Q: The target is a putative pterin-4-alpha-carbinolamine dehydratase from unclassified Cyanobacteriota.

Target sequence: MGLLWGVGQFLIGVPSALAEGLEPLSADQVAEQMESLSGWRRDGQQIFCTYRFEDFVASVDFVNQLVAPAEAAAHHPDLAIAYNQVTVRLTTHDAGGLTAQDFALARTVEPIAAALAVVPTCLTD

Starting minibinder: QTLEVEIPIDPRDLFASRTVEVTLDDGRRFRVFAEVFPRAGGRVEVLFLLFRDRQNNGRFDPPIVQRIVLPDEDGVASVTFGDDVLNQ

Backbone model:
Amino acid sequence: MGLLWGVGQFLIGVPSALAEGLEPLSADQVAEQMESLSGWRRDGQQIFCTYRFEDFVASVDFVNQLVAPAEAAAHHPDLAIAYNQVTVRLTTHDAGGLTAQDFALARTVEPIAAALAVVPTCLTD
Amino acid sequence: QTLEVEIPIDPRDLFASRTVEVTLDDGRRFRVFAEVFPRAGGRVEVLFLLFRDRQNNGRFDPPIVQRIVLPDEDGVASVTFGDDVLNQ
Repeated sequence: MGLLWGVGQFLIGVPSALAEGLEPLSADQVAEQMESLSGWRRDGQQIFCTYRFEDFVASVDFVNQLVAPAEAAAHHPDLAIAYNQVTVRLTTHDAGGLTAQDFALARTVEPIAAALAVVPTCLTD
Repeated sequence: QTLEVEIPIDPRDLFASRTVEVTLDDGRRFRVFAEVFPRAGGRVEVLFLLFRDRQNNGRFDPPIVQRIVLPDEDGVASVTFGDDVLNQ
């Protein structure tokens, strides 16, 4: 039925998509990607979200659940634990800004946070 | 019993994510989250997260499995969860 995926998509040349994963996004692209996230905010060349948990144990459990996604992405967030709150910050230092990698990892963070946080969205100021 | 999920990978749509919700015949409800991550050399890895809604209230528990899978030669990433996982 959808067999075109397995045959015509494996050309020898390196696709530009790998290079685009490391390219800084334009302001318009960042705005578009932010619309796919729930409550994340931008701080200069970073995006961030703070989640609140029931207690310190739940905060640490959340951080532990982020290990495999960060390893799968080959991209790691900055994490700050303040008792029952965890702030997740993402940027691509080698690109000097935000890339598709930052948003991909943020999208993985959201369902994990929704299962553990007291409310399934970022804290507001 | 087993739960099998297959996702065909579009190499032009890297960083794609998908969610599939499944209810087994005995009423157990699961959510499978998958996201595609490019790796060096034009390869991709797919992260699968398995969630269960133990209370049948629409809120899923934390992931009971996190698994990284490589697509096969046809470009399909698949994962199978057996009873050792589904009974958690």

All structures and effects here come from computation, not experiment.

What does Phe37Met+Pro62Ile do to the binder?

A: Predicted binding is much weaker. Originally, Phe37 on strand 3 rests against the target's Ala72, Ala73 and Ala104, and loop residue Pro62 meets target Leu116. The mutant cannot be placed reliably. A flat ring may cover those small alanines better than methionine, but either mutation could be responsible.

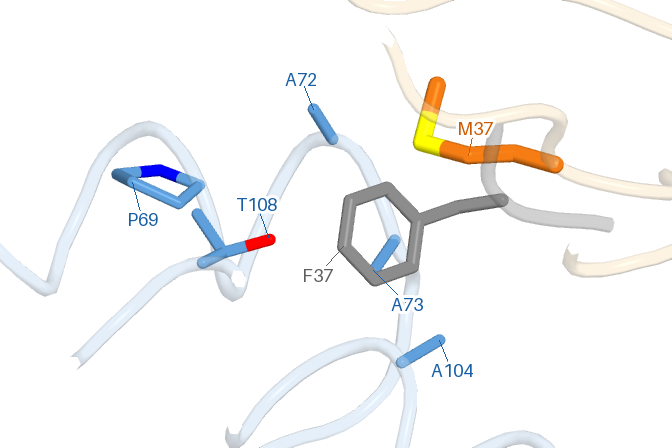
Phe37Met, with the old side chain gray, the new one orange, and target Pro69, Ala72, Ala73, Ala104 and Thr108 blue. Dashes in these pictures mark polar contacts in a single prediction; the description keeps to bonds found in a majority of the models.

Q: How about Phe15Tyr+Arg59Met, both in loops?

A: The pair is expected to reduce affinity. Phe15 lies against target Gly21, Ala100, Gln101 and Ala104, while Arg59 hydrogen-bonds to the target backbone at Ala114 and Ala117. Methionine's side chain cannot make those bonds, and tyrosine's hydroxyl may be awkward to bury, though the mutant's pose is too uncertain to tell.

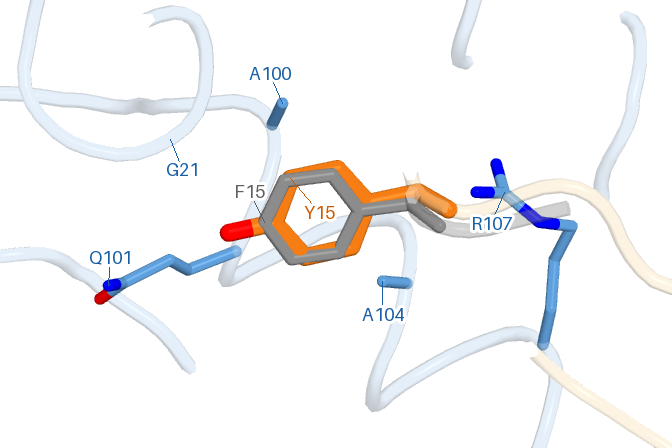
Phe15Tyr beside target Gly21, Ala100, Gln101, Ala104 and Arg107.

Q: And Gly41Asp?

A: The predicted effect is strongly negative. This loop glycine has no lasting contact with the target, and the mutant finds no dependable pose, so contacts do not explain the loss.

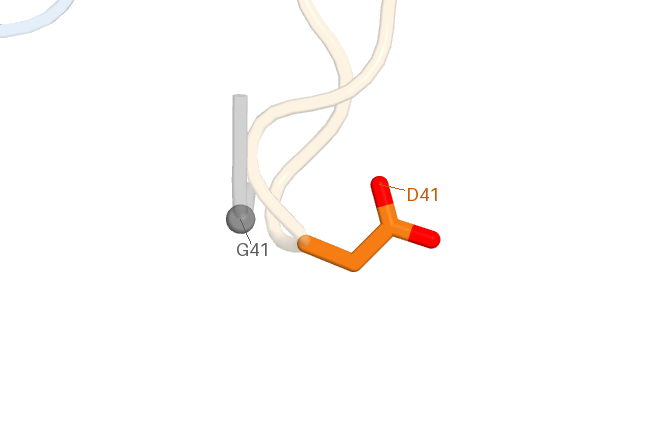
Gly41Asp laid onto the incumbent's pose, with no target residue close enough to draw.

Q: What happens with Asp10Pro+Leu14Tyr+Arg39Trp?

A: Predicted binding is far weaker. In the binder's loop, Asp10 makes no stable contact and Leu14 only grazes target Ala17. Arg39, on strand 3, hydrogen-bonds to the target backbone at Glu71 and Ala72. Rigid tryptophan may suit that polar site poorly, but with three mutations and no trustworthy pose, the cause stays open.

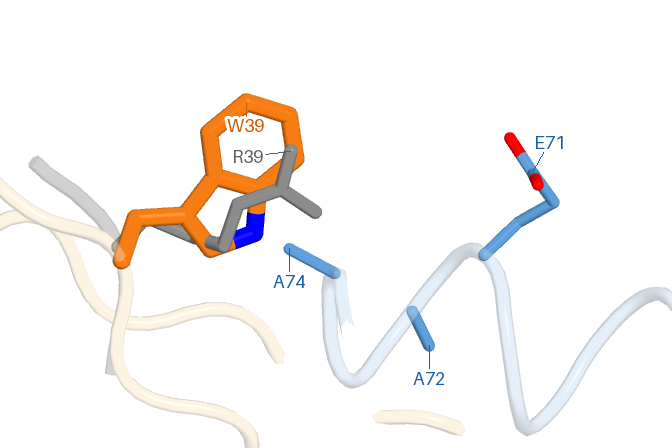
Arg39Trp laid onto the incumbent's pose, near target Glu71, Ala72 and Ala74.

Q: What about Ile9Val?

A: Predicted binding is essentially unchanged. Neither side chain engages the target from this loop position, and the starting design remains the incumbent.

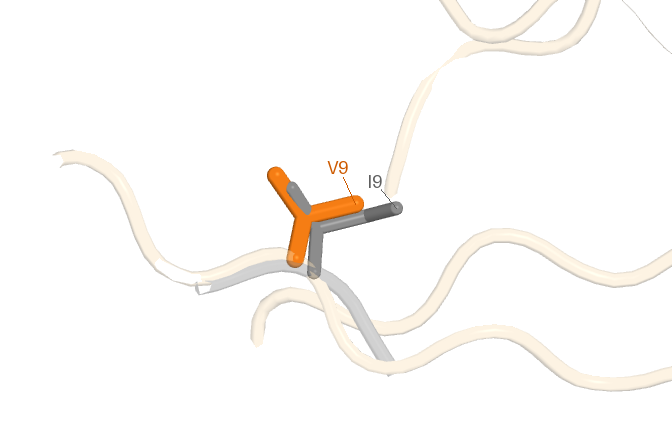
Ile9Val, with no target residue near enough to show.

Q: And Val20Arg, on strand 2?

A: It is expected to enhance affinity greatly, and this mutant becomes the incumbent. Neither valine nor arginine holds a target contact, so the benefit appears indirect. The binder shifts: its Phe37 gains packing with target Leu105, its Glu35 with target Arg107, and its Phe15 leaves target Gly21, Gln101 and Ala104 for Gln33.

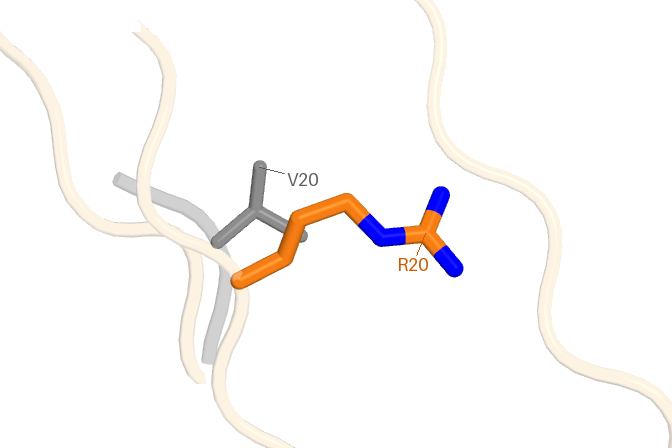
Val20Arg, with no target residue within drawing range.

Q: How does Ala40Leu+Val44Gln+Arg59Met compare with that incumbent?

A: Its predicted binding is much weaker. On strand 3, Leu40 settles against target Leu22, which alanine only brushes, while position 44 on strand 4 stays out of contact. Met59 loses arginine's hydrogen bonds to the target backbone at Ala114 and Ala117. That is a plausible cost, since both mutants carrying Arg59Met suffer, but neither isolates it.

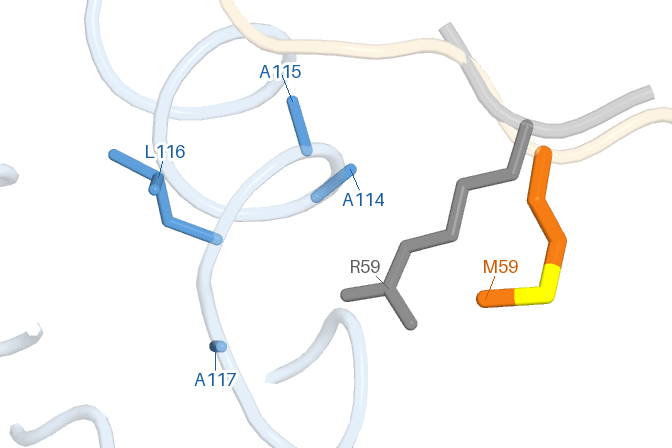
Arg59Met near target Ala114, Ala115, Leu116 and Ala117.

Q: What comes of Glu35Arg+Pro38Phe, on strand 3?

A: A large negative effect is predicted. Glu35 forms a salt bridge with target Arg107, and Pro38 sits against target Gly21. The mutant has no reliable placement. Arginine facing arginine could repel, and replacing proline adds bulk while freeing the backbone, so both may contribute.

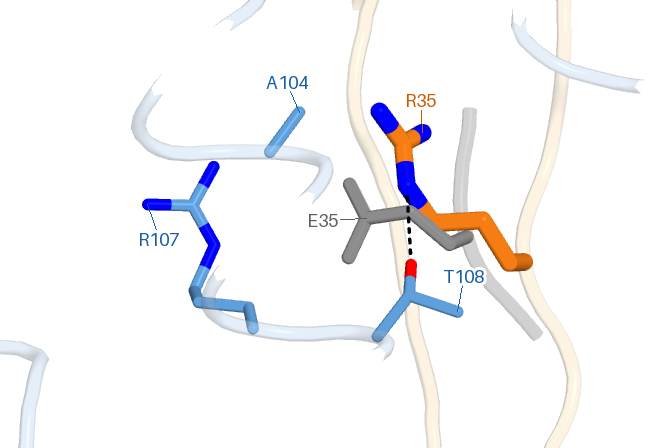
Glu35Arg beside target Ala104, Arg107 and Thr108.

Q: And the loop mutation Pro63Ser?

A: It is expected to reduce affinity sharply. Proline packs against target Ile112, whereas serine hydrogen-bonds to target Gln65. The binder moves, its Arg59 losing the bond to target Ala114 and its Pro62 parting from target Ala115. The new hydrogen bond apparently cannot replace proline's nonpolar contact and rigidity.

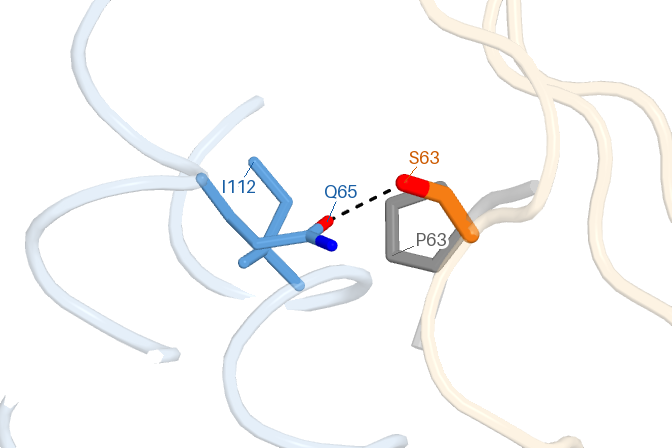
Pro63Ser with target Gln65 and Ile112.

Q: What does Glu35Thr+Arg39Gln do?

A: Predicted binding is stronger, and both mutations join the incumbent. Thr35 replaces the salt bridge to target Arg107 with a hydrogen bond. Gln39 keeps arginine's bonds to target Gln101 and the Ala73 backbone, dropping the one to Ala72. Binder Leu14, Phe33 and Phe37 gain packing with target Ala100, Arg107 and His75, respectively, although binder Phe15 loses its backbone bond to target Arg107 and binder Leu47 leaves target Pro69. Shorter, neutral side chains may let strand 3 fit more closely, but neither mutation can be credited alone.

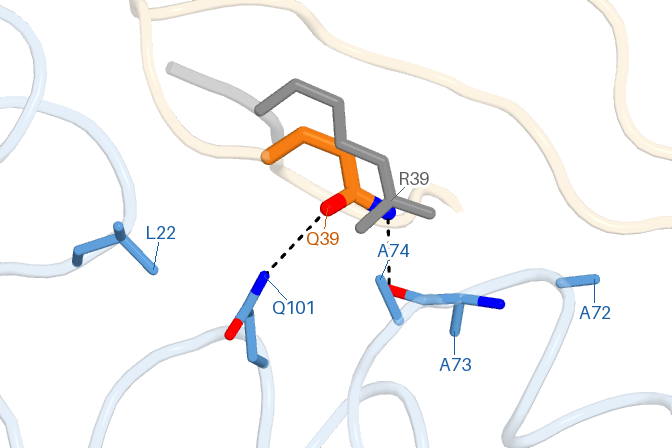
Arg39Gln among target Leu22, Ala72, Ala73, Ala74 and Gln101.

Q: What about Gly41Asp on this background?

A: The predicted effect is about neutral, so glycine stays. Neither residue contacts the target steadily. Binder Gln39 loses its bond to target Gln101, and binder Leu47 trades target Thr108 for Pro69. The earlier penalty seems to depend on the surrounding design.

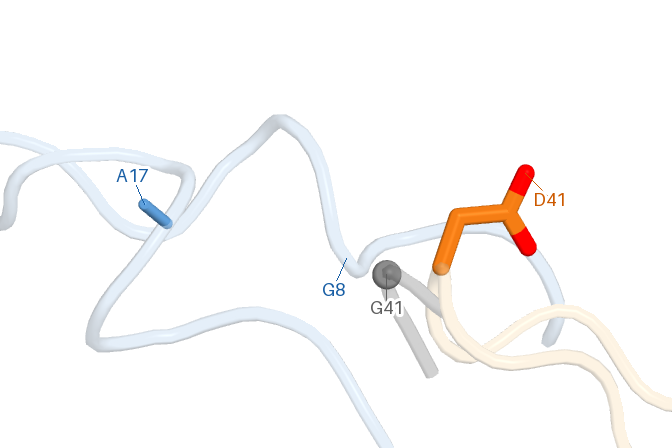
Gly41Asp with target Gly8 and Ala17.

Q: How does Phe51Trp, on strand 4, fare?

A: Predicted binding is far weaker. Either ring lies against target Pro111, but binder Pro62 loses its packing with target Ala115 and Leu116. The larger ring may push that loop away from the target helix.

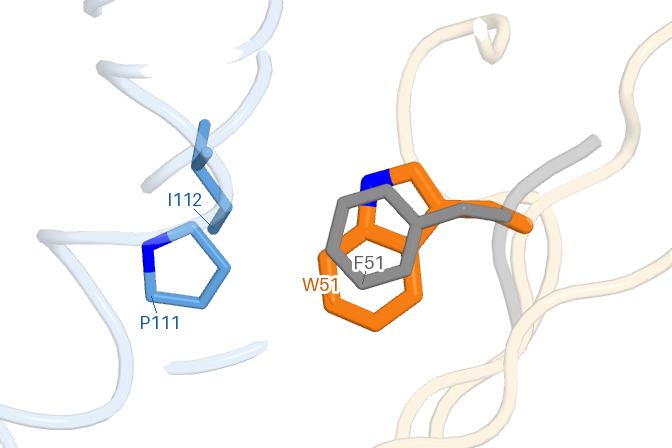
Phe51Trp beside target Pro111 and Ile112.

Q: And Ala16Glu+Ser17Lys+Gly42Asn?

A: Together they are expected to reduce affinity greatly. Loop residue Ala16 and Ser17 on strand 2 only skim target Arg107. The mutant adopts a different pose, with Lys17 against target Ala114 and Glu16 disengaged, while position 42 on strand 4 stays out of contact. The larger, charged residues may disturb the original fit.

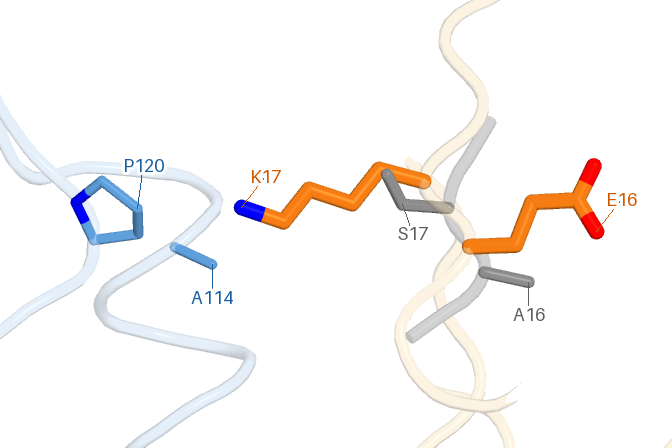
Ser17Lys and Ala16Glu near target Ala114 and Pro120, with the old binder laid onto the new pose.

Q: What is the result of Arg18Glu+Arg31Ala+Ala40Ser?

A: The predicted effect is positive, and all three enter the incumbent. Ser40 packs against target Leu22, which alanine hardly reaches. Positions 18 and 31, on strands 2 and 3, hold no target contact before or after. The Leu22 contact or the more negative net charge might help, but their contributions cannot be separated.

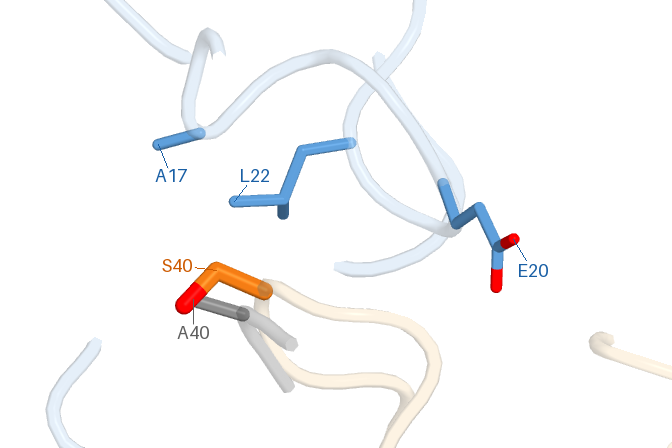
Ala40Ser near target Ala17, Glu20 and Leu22.

Q: How about Leu47Pro+Phe60Met?

A: Predicted binding is weaker. On strand 4, Leu47 touches target Thr108, whereas Pro47 meets target Ala72. Loop position 60 just grazes target Ala115 either way. As the pose shifts, binder Leu14 leaves target Ala100, and binder Phe15 swaps target Leu25 and Gln33 for Gln101, Ala104 and Arg107. Proline lacks a backbone NH and may distort the sheet.

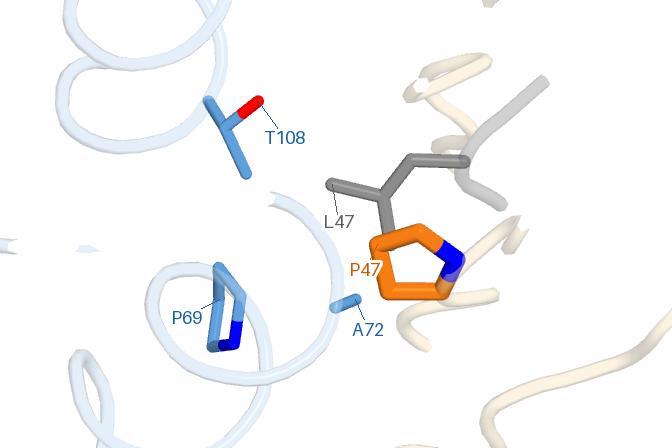
Leu47Pro with target Pro69, Ala72 and Thr108.

Q: And Ala16Trp+Phe51Val?

A: The predicted effect is strongly negative. Trp16, like alanine, scarcely reaches target Arg107. Val51 loses phenylalanine's contact with target Pro111, and binder Phe33 and Pro62 lose target Thr108 and Gln65, respectively. New contacts from binder Pro38 and Gln66 do not compensate. Valine is plausibly too short, though tryptophan may share the blame.

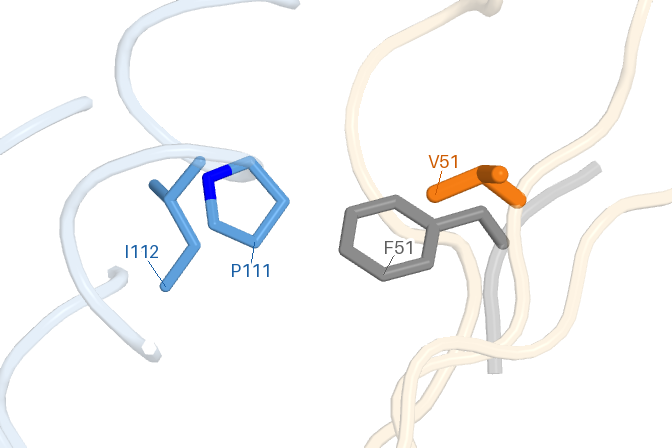
Phe51Val beside target Pro111 and Ile112.

Q: Which design is best overall?

A: The incumbent carrying Arg18Glu+Val20Arg+Arg31Ala+Glu35Thr+Arg39Gln+Ala40Ser. Its predicted binding is much stronger than the starting design's, and its interface is modelled with confidence.

Its sequence: QTLEVEIPIDPRDLFASETREVTLDDGRRFAVFATVFPQSGGRVEVLFLLFRDRQNNGRFDPPIVQRIVLPDEDGVASVTFGDDVLNQ

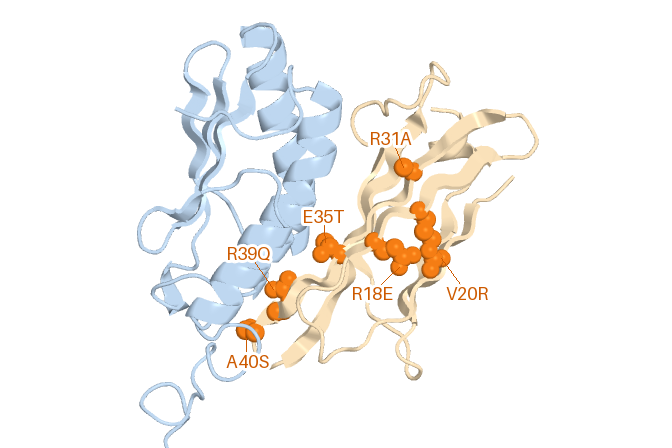
The final complex, with the target pale blue, the binder pale orange, and side chains that differ from the start as orange spheres.

Q: What does this target want from a binder?

A: The predictions favor a nonpolar face on strands 3 and 4 laid across the target's helices. Binder Phe37 covers target Ala73, His75, Ala104 and Leu105, binder Phe33 and Phe51 meet target Pro111, and binder Leu47 and Leu49 meet target Thr108 and Ile112. Loops extend that face, with binder Phe15 against target Leu25 and Ala100, and binder Pro62 and Pro63 along target Ile112, Ala115 and Leu116.

At the polar sites, they favor neutral hydrogen-bonding residues, Thr35 and Gln39 together, facing target Arg107 and Gln101. They also support keeping the binder's small Ser40, its backbone-bonding Arg59, and Arg20, which helps without a direct contact.

They disfavor tryptophan at binder position 51 and serine at 63. Less certainly, since the evidence comes from combined mutations, they argue against arginine at 35, losing the ring at 37 or 51, tryptophan at 39, and proline at 47.